Mutating a minibinder against a DUF937 domain-containing protein

The target is a DUF937 domain-containing protein from a Chloroflexia bacterium.

Target sequence, possibly a single domain: MFDKIKDMLGGTSGGDLGDLSLGGFEKYLEGVTYPIGIDDLMGIIKSNGAPAQLQGVLQSVGAKGKHSFNNQDVLMDSMKGEVSSMM

Starting binder sequence: SRREREREIESLIRLLAIGIELFQILFPRSPFLKYLQRFARKFAGGDEDALESVEEYYRRVREEGGEVEEERIARKFLRIYERLRRLLEEEARA

Folding the sequences together gives this model.
Amino acid sequence: MFDKIKDMLGGTSGGDLGDLSLGGFEKYLEGVTYPIGIDDLMGIIKSNGAPAQLQGVLQSVGAKGKHSFNNQDVLMDSMKGEVSSMM
Amino acid sequence: SRREREREIESLIRLLAIGIELFQILFPRSPFLKYLQRFARKFAGGDEDALESVEEYYRRVREEGGEVEEERIARKFLRIYERLRRLLEEEARA
């Protein structure tokens, strides 16, 4: 039982679990210029290596009707709210 | 049934893992990350007081005024952990 837990928790992020990294989600936004539409944004974060879970959050934001983002603060608020909702 | 319980346990573990990963990405400067990381280590190691770390995380977020989304997420971590603990206790007695 706990061995499955170890595997799942240890595999959640290959480099980030014990490291309080500056620029968490921001590193996936390299190359973004605002305003940006969700399709262009998805392409950029995919090319920057965003984990599948993070891509899924952005897809869910779009499914709820948010298709463009005027600045990074709006994007981050949308992503944080969606994670809270999905849980 | 035992199979249903095992499937629910696996689902809740996955949800905790995903939630912690997303929290680290979205709240990288949160002062509360250390409580979630402590929880993850204790729970993965089979430590019986892992719940205390989640309860401490929730209490700290409420007392220190985290972002609204941090408080919502903390409450959900606690509920998921409480359900998971009960299922694990049932599995151990079976």

All structures and binding outcomes here come from computed models of the complex, not from measurements.

Is the G46N variant predicted to be a better binder than the starting design? Yes, far better. The binder's loop glycine has no steady partner, whereas asparagine hydrogen-bonds to target D3 and rests against D3 and I5, which probably helps secure the target's N-terminal end. Binder I13 also gains contact with target K4. This variant becomes the running best.

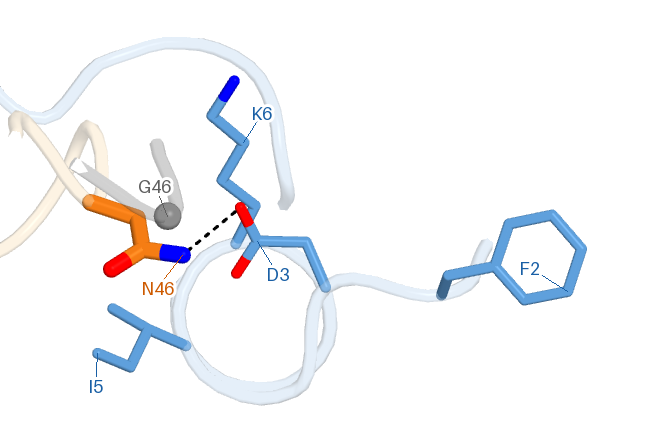
G46N, with the old residue in gray, the new in orange, and target F2, D3, I5 and K6 in blue. Throughout, dashed lines are the polar contacts of just the one model drawn; the discussion ignores those that don't recur across predictions.

What consequence do E10P, E21T, P28S and N46G together have for binding? Predicted binding becomes stronger. Binder P10 keeps contact with target M8 but gives up a salt bridge to K4, binder T21 and S28 only graze the target, and restoring G46 removes the hydrogen bond to target D3. These losses may be offset elsewhere: binder R41 now bonds to the backbone of target G18, and binder R85 and L88 meet target F2. No single mutation can be credited, and all four carry forward.

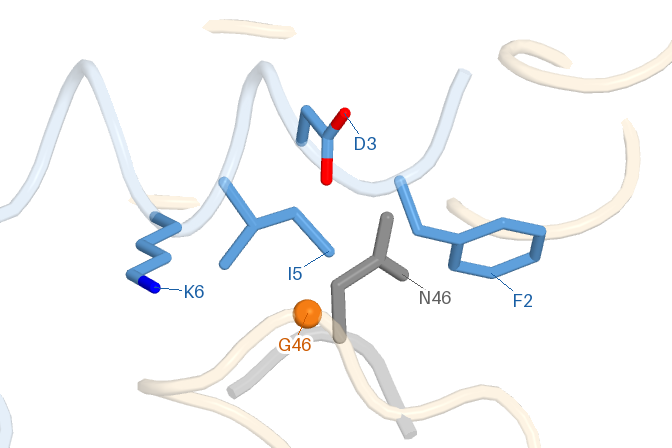
N46G beside target F2, D3, I5 and K6.

How would L22Q, R85Y and A92V change the binder's engagement with the target? They greatly weaken predicted engagement. No reliable bound arrangement emerges. In the running best, binder L22 on helix 1 sits among target Q53, L54, V57 and V83, while on helix 4 R85 touches target F2 and A92 has no steady contact. Polar glutamine in that largely hydrophobic patch is a plausible cause, though it is not tested alone.

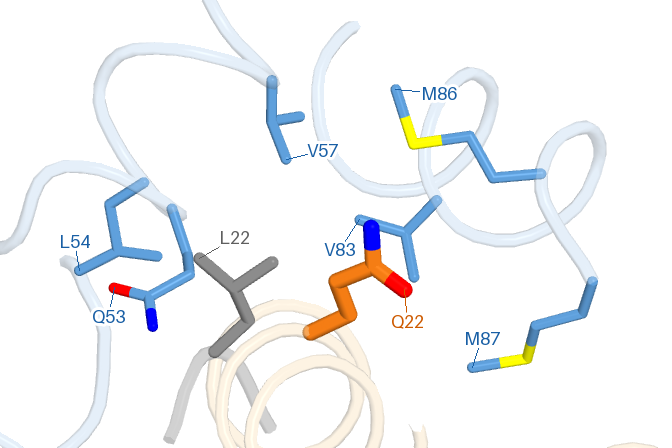
L22Q with target Q53, L54, V57 and V83.

Is the variant with I20L, Q37K, K76N and F77L a stronger binder? No, it is predicted to be weaker. Binder position 20 loses target L17, and position 37 loses most of its contact with target G18 and L20. On helix 4, N76 keeps the hydrogen bond to the backbone of target M87 but not that of S84, and the smaller L77 scarcely reaches M87. New contacts from binder F23 and R72 apparently do not compensate.

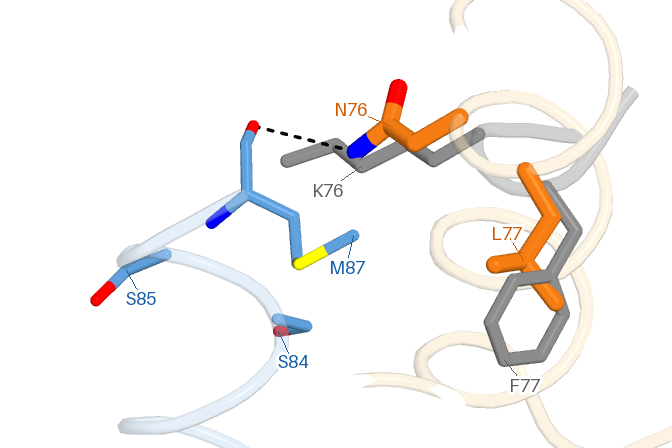
K76N and F77L near target S84, S85 and M87.

Is the S28N variant predicted to be the better binder here? No, it is predicted to be far worse. In the binder loop after helix 1, serine only brushes target G23 through E26, while asparagine settles against target S21 and G24. Meanwhile, binder R41, E69 and I73 lose contacts with target G18, K80 and V83, respectively. Fitting asparagine here may disturb how the rest of the binder sits.

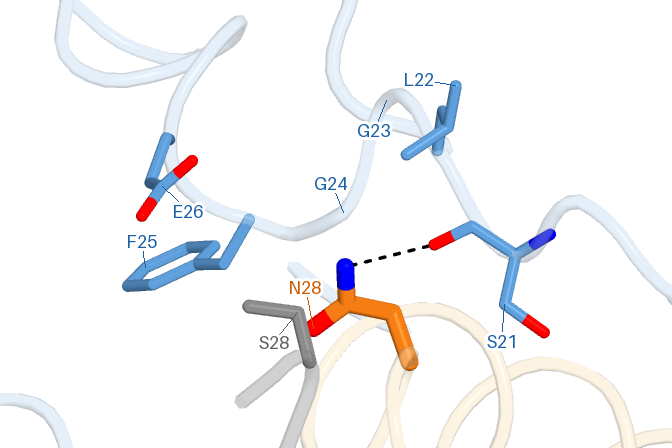
S28N alongside target S21 through E26.

What consequence does I25T have for binding? Binding is predicted to become weaker. Near the end of binder helix 1, threonine keeps isoleucine's backbone hydrogen bond with target F25 and its contacts with F25 and L54. Binder I18, Q37 and I73, however, lose their packing against target Q53, G18 and V83. A short polar side chain probably covers this hydrophobic spot less well.

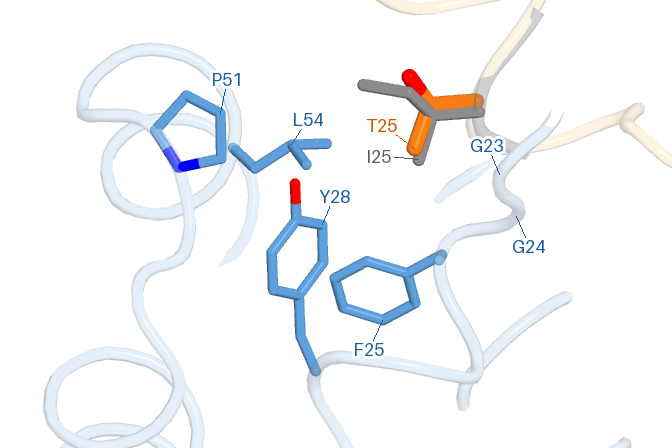
I25T with target F25, Y28, P51 and L54.

How would I25R change engagement with the target? It leaves predicted engagement about the same. Arginine preserves the backbone bond with target F25 and the contact with L54, and adds hydrogen bonds to target Y28 and the backbones of L22 and G23. Its long stem may stand in for isoleucine as threonine cannot. Against this, its charge lies near target K27, and binder R29 loses a salt bridge to target E26. The running best keeps I25.

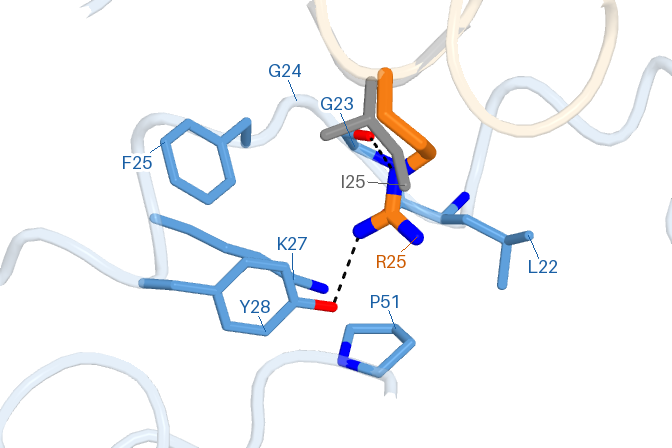
I25R among target L22, G23, F25, K27 and Y28.

Is the E91W variant a stronger binder? No, it is modelled as much weaker. Binder E91, late in helix 4, forms a salt bridge with target K4, which tryptophan hardly touches. Contacts from binder P10, L26 and Q37 also disappear, although binder I25 gains target P51. The likely lesson is that aromatic bulk cannot replace the charge pairing here.

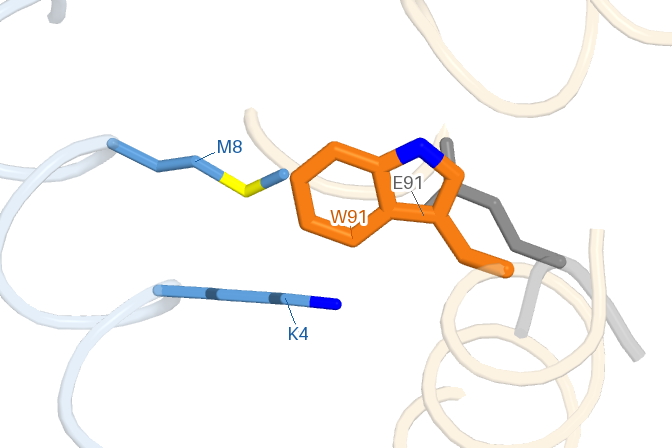
E91W near target K4 and M8.

Is the variant with I9V, A17L, I25M and F43Y predicted to be the better binder? No, it is predicted to be far worse. On binder helix 2, F43 lies against hydrophobic target I5 and L9, whereas tyrosine meets F2 and K6 instead, perhaps because its hydroxyl suits the original site poorly. Binder M25 keeps the backbone bond but trades packing on target F25 for P51. Binder position 9 stays peripheral, and position 17 makes firmer contact with target L17. The four effects cannot be separated.

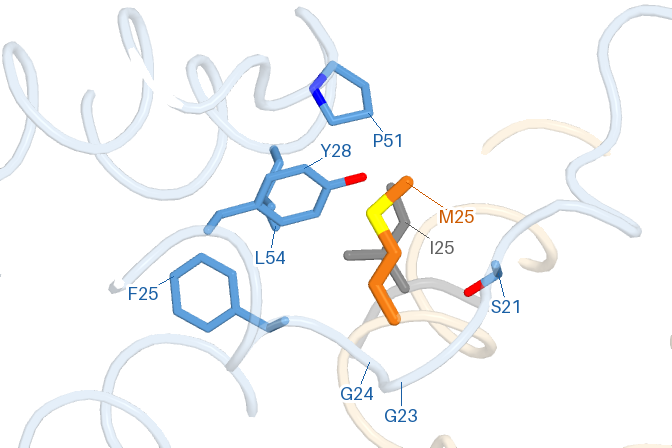
I25M with target F25, P51 and L54.

What does L33F do to binding? Predicted binding becomes much weaker. Binder L33, on helix 2, rests against target L20, and with phenylalanine the binder cannot be placed with confidence. Both side chains are hydrophobic, so the size or shape of the ring is the probable problem.

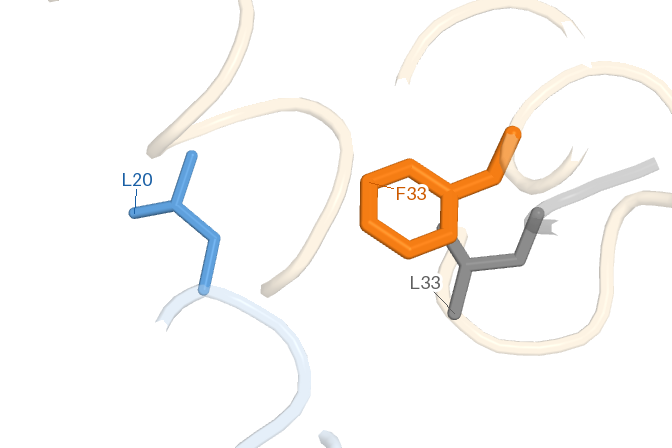
L33F beside target L20.

How would P10E, L15N, L22A and S28G change engagement? They sharply weaken it in the model. Alanine at binder position 22 barely reaches target V57 and V83, giving up leucine's broad packing, and binder N15 largely loses target M87. Binder E10 touches target K4 and M8, while G28 remains marginal. Lost hydrophobic contact along helix 1 is a reasonable explanation, consistent with the earlier variant containing L22Q.

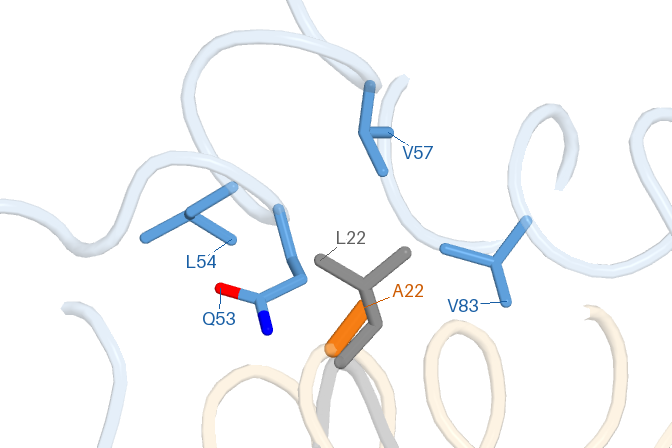
L22A facing target Q53, L54, V57 and V83.

Is the variant with G19H, D49S and Y57F a stronger binder? Yes, it is predicted to be stronger. Histidine on binder helix 1 lies against target M87, which glycine hardly reaches. Binder E69 and R72 now pack against target S84, although E69 loses its hydrogen bond there. Positions 49 and 57, on binder helix 3, have no steady target contact before or after. H19 offers the most direct explanation, but the other two could act through the fold. All three enter the running best.

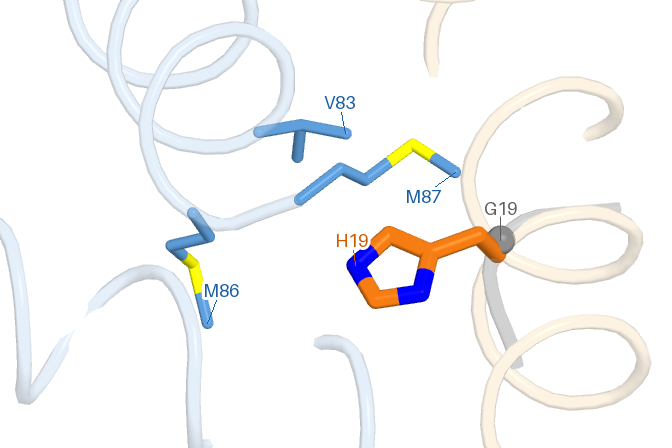
G19H near target V83, M86 and M87.

Is the variant with H19F, L26D, K76Q and E91Y predicted to be the better binder? No, it is predicted to be far worse. It yields no trustworthy complex, so only the old contacts offer clues. L26D puts a charge where binder leucine meets target F25, L54, M79 and V83, and E91Y removes the partner of target K4. Binder H19 and K76 both contact target M87. Burying aspartate is probably costly, but any of the four may contribute.

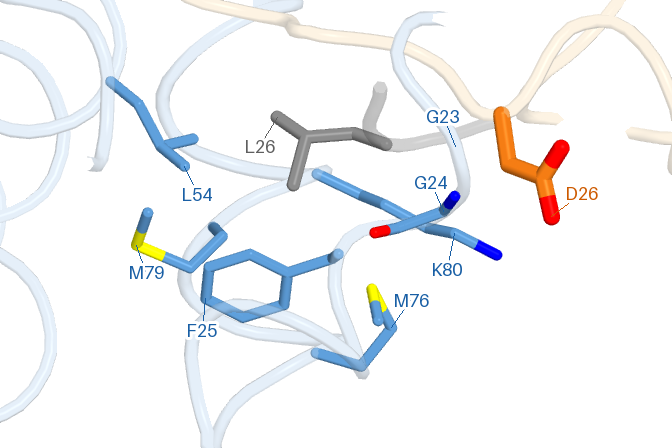
L26D, laid onto the earlier design's pose, with target F25, L54, M76 and M79.

What consequence do R14P, A44S and E89S have for binding? Essentially none is predicted. Binder positions 14 and 89 only skim target M8 and F2, before and after. On helix 2, S44 keeps target L17 but loses L9. Proline often disrupts helices, yet it appears tolerated in this combination. The running best stays as it is.

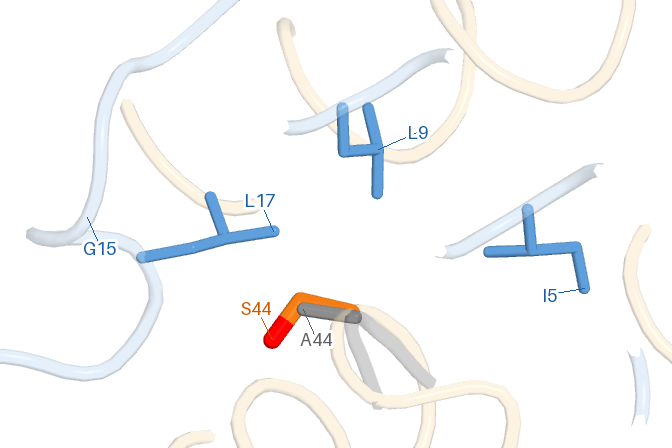
A44S with target I5, L9, G15 and L17.

How would I25P change engagement? It is predicted to weaken engagement greatly. The backbone bond with target F25 vanishes, along with packing on F25, P51 and L54, and proline touches target E26 instead. The binder shifts, and its H19 and I20 lose target M87 and L17. Proline lacks an amide hydrogen and constrains the backbone, which may explain why it breaks a bond that threonine, arginine and methionine all keep.

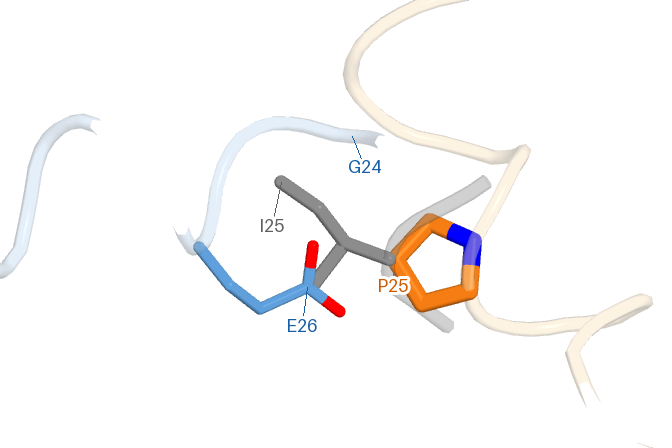
I25P, with the old binder laid onto the new pose, near target G24 and E26.

Is the variant with E67I, E69M, I80M and E89N a stronger binder? No, it is expected to bind about as well. Binder loop position 67 loses its salt bridge to target K80, while M69 on helix 4 still touches target K80 and S84. Binder positions 80 and 89 make little contact either way. New hydrogen bonds from binder K76 to the backbones of target V83 and M86 may balance the loss. These mutations are not kept.

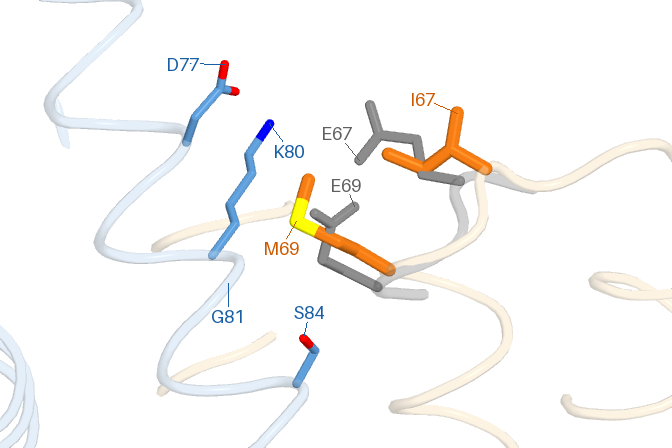
E69M and E67I with target D77, K80, G81 and S84.

The best design overall carries E10P, G19H, E21T, P28S, D49S and Y57F. It is predicted to bind far better than the start, with a confidently modelled interface.

Final sequence: SRREREREIPSLIRLLAIHITLFQILFSRSPFLKYLQRFARKFAGGDESALESVEEFYRRVREEGGEVEEERIARKFLRIYERLRRLLEEEARA

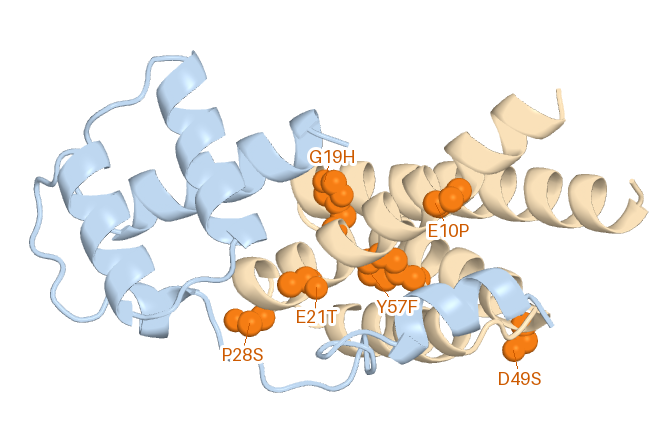
The final complex, with the target in pale blue, the binder in pale orange and side chains that differ from the start as orange spheres.

The predictions favor a hydrophobic face on binder helix 1, with leucines at 22 and 26 covering target F25, L54, V57, M79 and V83. Binder position 25 does best with its backbone bond to target F25 intact and a side chain that packs well, as isoleucine or arginine does. On helix 2, the predictions favor L33 against target L20 and F43 against target I5 and L9. Binder H19, K76 and F77 gather around target M87, and acidic binder E91 pairs with target K4.

The clearest changes to avoid, on these predictions, are threonine or proline at binder position 25, asparagine at 28, phenylalanine at 33 and tryptophan at 91. Small or polar replacements for binder L22 and a charge at 26 also look unfavorable, although that evidence, like the evidence for positions 19, 43, 76 and 77, comes only from combined mutations.